A minibinder against a DUF2511 domain-containing protein from Symbiopectobacterium

The surface that the binder covered on this Symbiopectobacterium DUF2511 domain-containing protein consisted mainly of a long loop and the helix following it. All structures and binding effects described here were predicted by computation, and none was measured.

Target sequence: MDGKTMKKIVITALVPLMSAGAYAAGDKSKTITAKSYGDKWPFTFEKGELICSTGIVVLKNSKDGKVYALNGMANALADSGRKLGKSPILNNKAVTKPDPHVAGYQMSTVDIMMEGRDLCN

Starting binder sequence: SRDTFSDPEEFEELATTAATYMRAHGITSVDDGMVALQGLKREYDLSDLILDKVIKYALEILNN

Folding the sequences together gives this model.
């Protein structure tokens, strides 16, 4: 059943568990990478931790630990300056790639958002 | 068929139209949207690439 949370990626990290402080009890997460998504990867960084916390879906950049909102509930927290645990939730526009086919738009994050939302189920 | 958009306002109107349709019919996935919105694809002469993007942005509207 849960091979996906056990796929290697790993950080090196850490921990399944993870570091505790990073996630509240009950949060679910998995590591995702640009390599596994190929051309569908919309972010400017290559690896992150996809986290669902009570319907709030975010992606934490593995390199610098910054946390980016992926759904409306997370965006509302970001807009109000609220945090997930100790991490501020940031708007993701600065770290998404421009869409090569639609002028003025960033690549969609919706597939990753839905995958994150499914973690809470 | 159309495989790029240079006018973001035109694209936004199309994504909003798709979102309205998808909300009214309970469509919540890209695959279901691709099946359901073939009429929109034909009306605007869209490629599958662009219809996929329209549906993804419609889902972003619906999930915000």
């Amino acid at each position: 059943m849960d091979g996906k949370t056990m796929k290697k990626i790993v950080i090196t990290a850490l921990v399944p568990l993870m570091s505790a402080g990073a996630y509240a009890a009950g949060d679910k997460s998995k590591t995702i990478t640009a390599k596994s998504y190929g051309d569908k990867w919309p972010f400017t960084f290559e690896k992150g931790e996809l986290i669902c916390s009570t319907g709030i879906v975010v992606l934490k950049n593995s390199k610098d630990g910054k946390v980016y909102a992926l759904n409306g509930m997370a965006n509302a927290l970001a807009d109000s300056g609220r945090k997930l645990g100790k991490s501020p939730i940031l708007n993701n526009k600065a770290v998404t790639k421009p869409d090569p086919h639609v002028a003025g738009y960033q690549m969609s994050t919706v597939d990753i958002m839905m995958e994150g939302r499914d973690l809470c189920n | 068929s159309r495989d790029t958009f240079s006018d973001p306002e035109e694209f936004e109107e199309l994504a909003t139209t798709a979102a309205t349709y998808m909300r009214a019919h309970g469509i919540t996935s890209v695959d279901d949207g691709m099946v359901a919105l073939q009429g929109l694809k034909r009306e605007y002469d869209l490629s599958d690439l662009i219809l996929d993007k329209v549906i993804k942005y419609a889902l972003e509207i619906l999930n915000n």

In the 64-residue starting binder, an N-terminal loop and the first helix met target His101, Val102, Ala103 and Tyr105. The binder's third helix ran past target Asp99, Ser108, Val110 and Asp111, and its tail reached target Gly72 and Asn75.

The first trial made Tyr57→Leu in the binder's third helix, and for binding it was predicted to be detrimental. Tyrosine had rested against target Tyr105 and Ser108 and hydrogen-bonded to the backbone of Gln106 and Ser108, whereas leucine kept only the Tyr105 contact. Binder Leu59 gained contact with target Val110, but binder Glu60 lost its hydrogen bonds to Ser108 and Thr109. A purely nonpolar side chain may have suited these polar surroundings poorly.

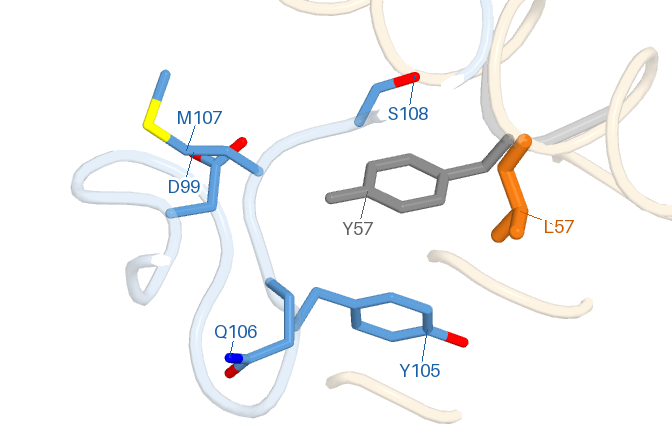
Tyr57→Leu, with the old side chain in gray, the new one in orange, and target residues including Tyr105, Gln106 and Ser108 in blue. Dashes in these pictures mark polar contacts in a single prediction; the text counts only contacts that most of the models share.

As a result of Phe5→Asn in the binder's N-terminal loop, predicted affinity decreased sharply. Phenylalanine had lain against target Val102 while its backbone hydrogen-bonded to those of His101 and Ala103. The variant could not be placed reliably on the target, which suggested that this backbone pairing depended on a hydrophobic side chain.

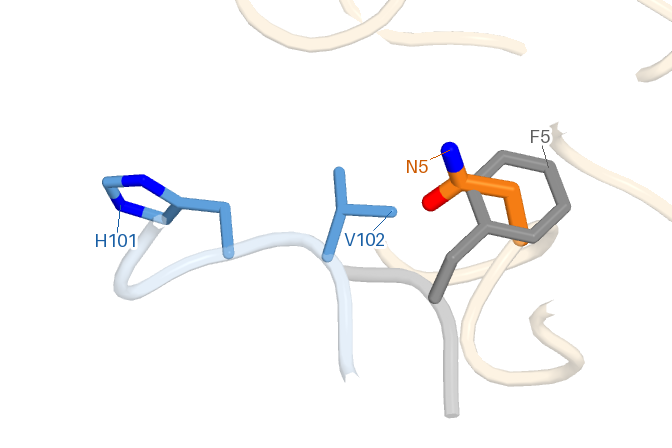
Phe5→Asn near target His101 and Val102, with the variant laid onto the earlier design's pose.

Variant Leu49→Tyr, in the third helix, behaved in the model as a compromised binder. Leucine had leaned on target His101, and with tyrosine the binding arrangement became uncertain. The larger ring may have been hard to accommodate.

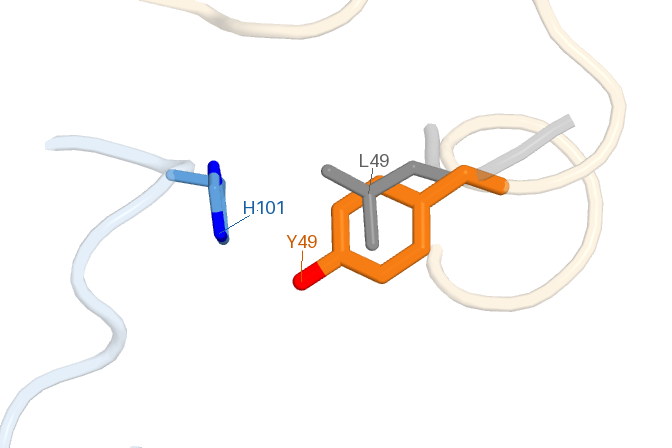
Leu49→Tyr beside target His101.

With Asn64→Phe at the binder's C-terminus, computed binding was greatly improved, and the variant became the best design so far. A hydrogen bond to target Asn75 gave way to a backbone-to-backbone bond with Gly72. Binder Tyr57 exchanged its bond to target Ser108 for one to Asp99, binder Leu59 moved from target Met114 to Val110, and binder Glu60 stopped packing against Ser108. Phenylalanine may have favored a better-seated tail, although no packing by its ring explained the gain.

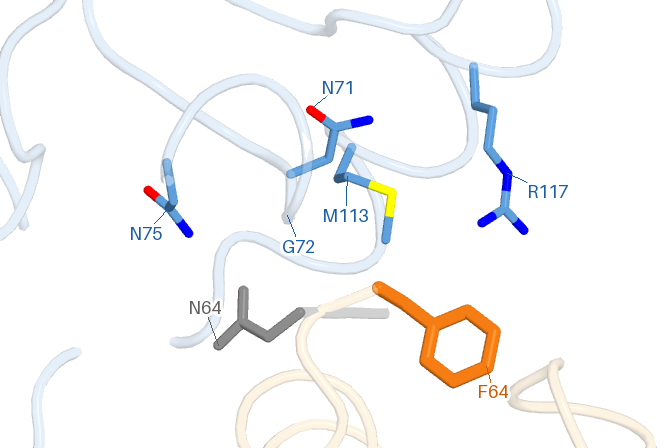
Asn64→Phe with target Asn71, Gly72, Asn75, Met113 and Arg117.

The modeled complex suggested that Phe5→Ile in the binder tightened binding relative to the best design so far, and the mutation was carried forward. Isoleucine kept both backbone bonds to target His101 and Ala103 but gave up the packing on Val102. Binder Tyr57 and Leu59 also lost their new contacts with target Asp99 and Val110. These losses did not explain an improvement, but β-branched residues favor an extended backbone, which may have steadied the pairing.

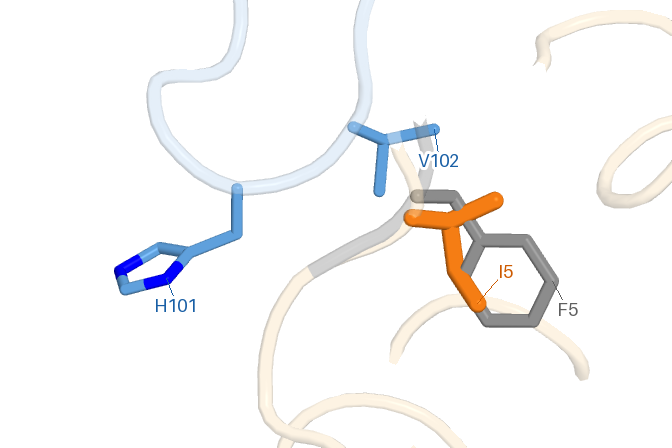
Phe5→Ile beside target His101 and Val102.

As far as binding went, Phe11→Ile in the binder's first helix was predicted to be strongly detrimental. Both side chains touched target Val102 and Tyr105. Binder Pro8, however, lost contact with Tyr105, while binder Tyr57 and Leu59 picked up target Val102 and Val110. The broad aromatic ring probably filled this space in a way that isoleucine could not.

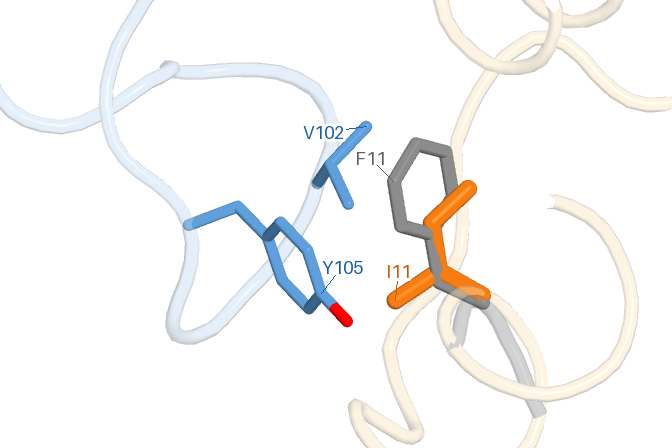
Phe11→Ile with target Val102 and Tyr105.

Following Lys56→Met in the binder's third helix, expected affinity decreased. Methionine reproduced the packing of lysine against target Ser108 and Val110 but could not form its salt bridge with Asp111. Since no other contact changed, the missing charge was the likely cause.

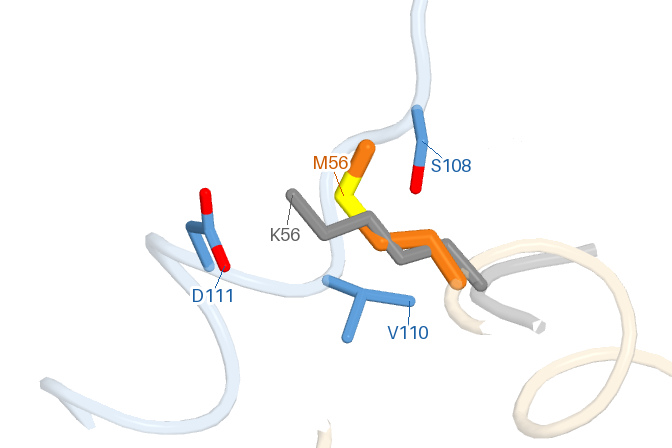
Lys56→Met with target Ser108, Val110 and Asp111.

Variant Tyr57→Arg was modeled as an improved binder and became the best design so far. Tyrosine had packed against target Tyr105 and Ser108 and bonded to the Gln106 backbone, whereas arginine only grazed Tyr105. Binder Glu12, however, now hydrogen-bonded to that target tyrosine and lay against it. The benefit therefore seemed indirect: unlike leucine, the flexible, charged side chain may have suited the polar surroundings while letting Glu12 approach.

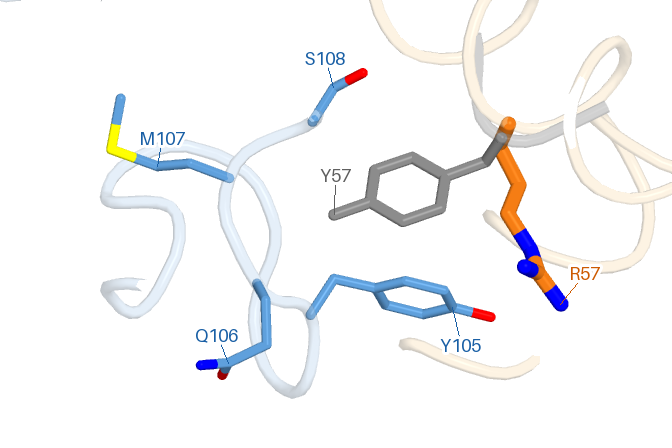
Tyr57→Arg with target Tyr105, Gln106, Met107 and Ser108.

Under Glu60→Gln in the binder's third helix, predicted binding was preserved, and the mutation was not kept. Acid and amide both rested on target Val110, so the charge appeared to matter little.

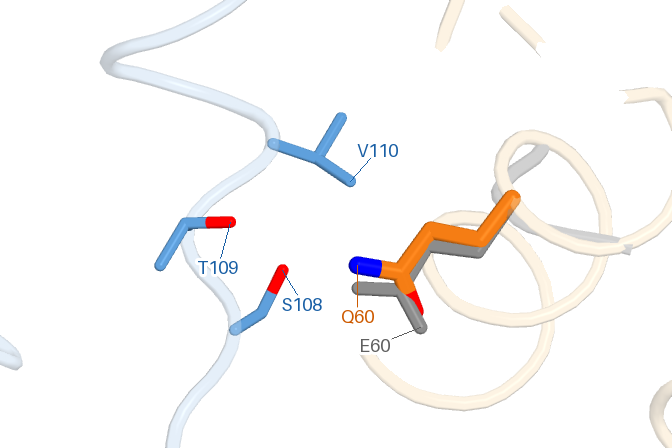
Glu60→Gln with target Ser108, Thr109 and Val110.

The model indicated that Phe64→Gln in the binder's tail loosened binding greatly. The backbone bond to target Gly72 disappeared, and glutamine found no lasting partner. Binder Lys56 also came close to target Lys40, a potentially repulsive pairing. As with the original asparagine, a polar amide seemed less able than phenylalanine to seat the tail.

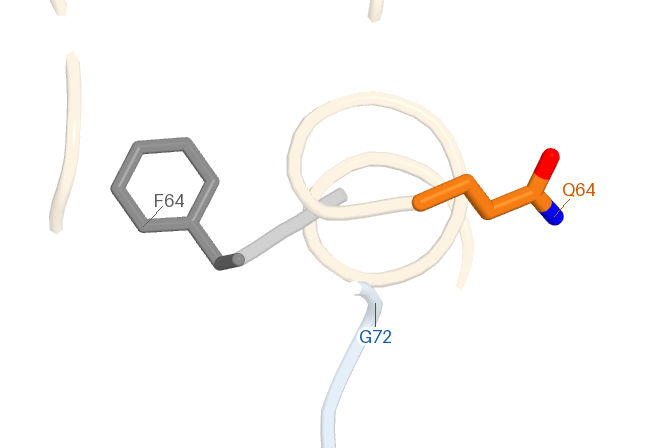
Phe64→Gln near target Gly72, with the old binder laid onto the new pose.

For binding to the target, Leu49→Asn in the binder was computed to be neutral, and leucine stayed. Packing against target His101 was replaced by a hydrogen bond, and binder Asp3 gained another to the same histidine. The polar contacts apparently made up for the nonpolar one.

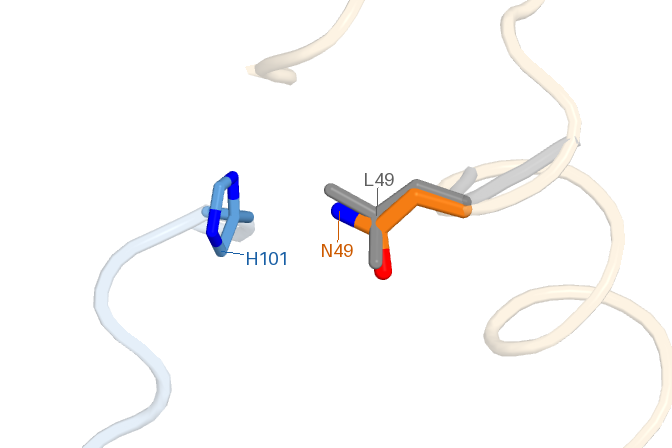
Leu49→Asn beside target His101.

After Asp3→Ser in the binder's N-terminal loop, predicted affinity held, and the mutation was set aside. Each residue merely brushed target His101, so there was probably little to lose.

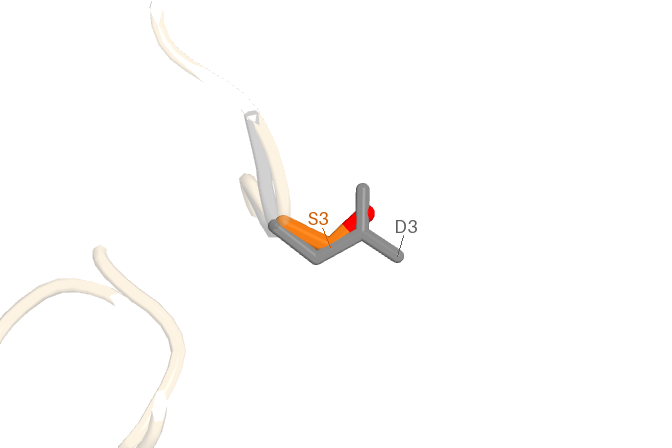
Asp3→Ser, with no target residue close enough to be drawn.

Variant Lys53→Arg, in the third helix, was modeled as a binder equivalent to the best design so far and was not adopted. Arginine kept the packing and salt bridge with target Asp99 while trading contact with His101 for Val102, and binder Glu12 lost its packing on target Tyr105. Either positive side chain seemed to serve.

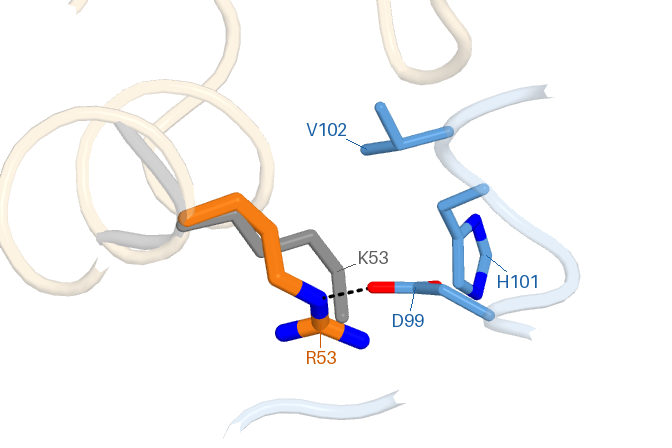
Lys53→Arg with target Asp99, His101 and Val102.

With Glu12→Gln in the binder's first helix, computed binding was preserved, and glutamate was retained. Glutamine no longer packed against target Tyr105 but still hydrogen-bonded to it, an interaction that requires no charge.

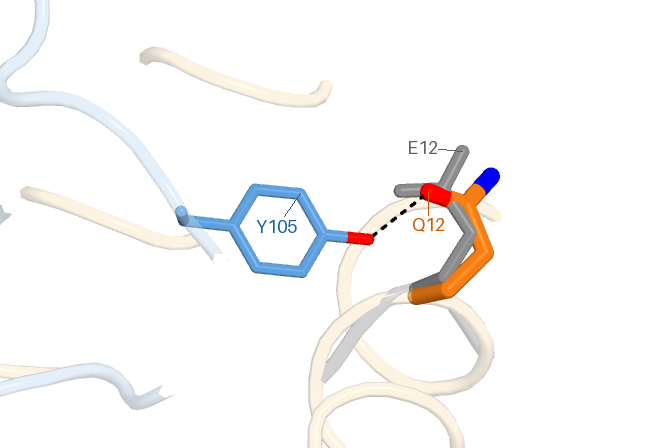
Glu12→Gln beside target Tyr105.

The modeled complex suggested that Thr28→Ser, in a binder loop, left binding essentially unchanged, and it was not carried forward. Both residues made only glancing contact with target Met114, so the methyl group of threonine probably contributed little.

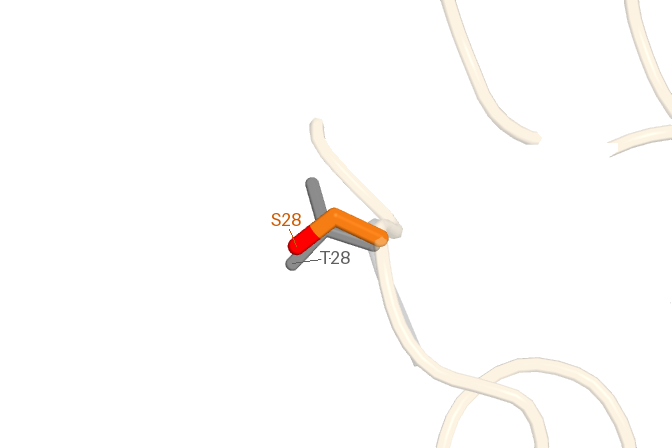
Thr28→Ser, with no target residue near enough to be shown.

In terms of binding, Pro8→Tyr in the binder's first helix was predicted to be detrimental. Tyrosine lay against target Tyr105 as proline had, but binder Glu12 lost its packing there. That loss had been tolerated in other trials, so the added bulk or the removal of proline's backbone restraint was a likelier cause.

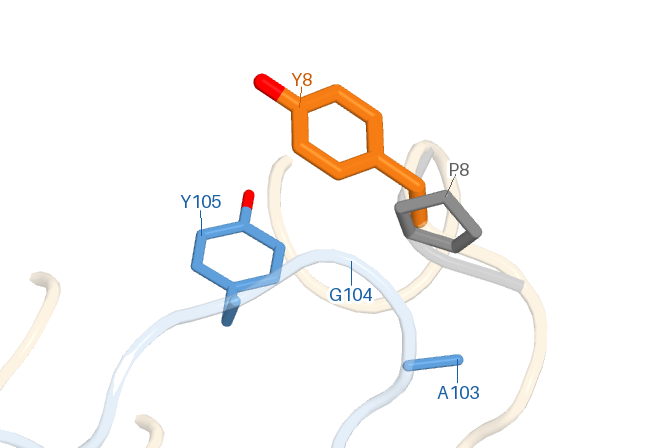
Pro8→Tyr with target Ala103, Gly104 and Tyr105.

The best design overall combined Asn64→Phe, Phe5→Ile and Tyr57→Arg. It was predicted to bind far better than the starting binder, and its interface was modeled with confidence.

Final binder sequence: SRDTISDPEEFEELATTAATYMRAHGITSVDDGMVALQGLKREYDLSDLILDKVIKRALEILNF

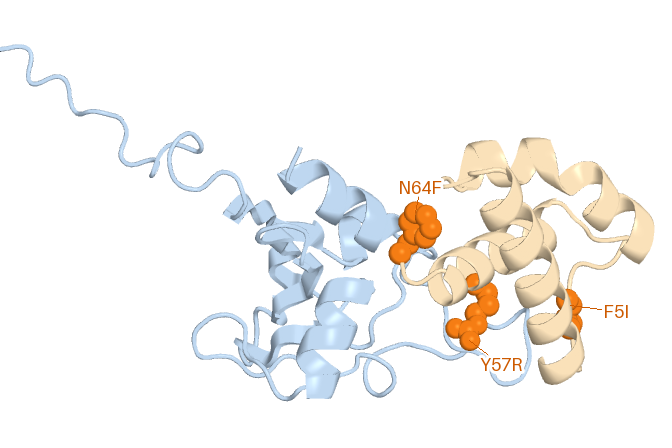
The whole final complex, with the target in pale blue, the binder in pale orange, and the side chains that differ from the start as orange spheres.

Against this target, the predictions favored a binder held by backbone hydrogen bonds near both ends. Binder position 5 paired with target His101 and Ala103 and did best with hydrophobic, β-branched isoleucine, while position 64 paired with target Gly72 and did best with phenylalanine. Between them, the predictions favored an aromatic ring at binder position 11 against target Val102 and Tyr105, compact proline at 8, and arginine over tyrosine or leucine at 57. Positive side chains at binder positions 53 and 56 met target Asp99 and Asp111, and either glutamate or glutamine at 12 supplied a hydrogen bond to target Tyr105.

The changes to avoid in the binder, as modeled, were polar amides at 5 or 64, a smaller aliphatic residue at 11, bulky tyrosine at 8 or 49, and loss of the charge at 56. Positions 3, 28 and 60 tolerated the modest polar substitutions tried, and 49 accepted asparagine, all without predicted gain.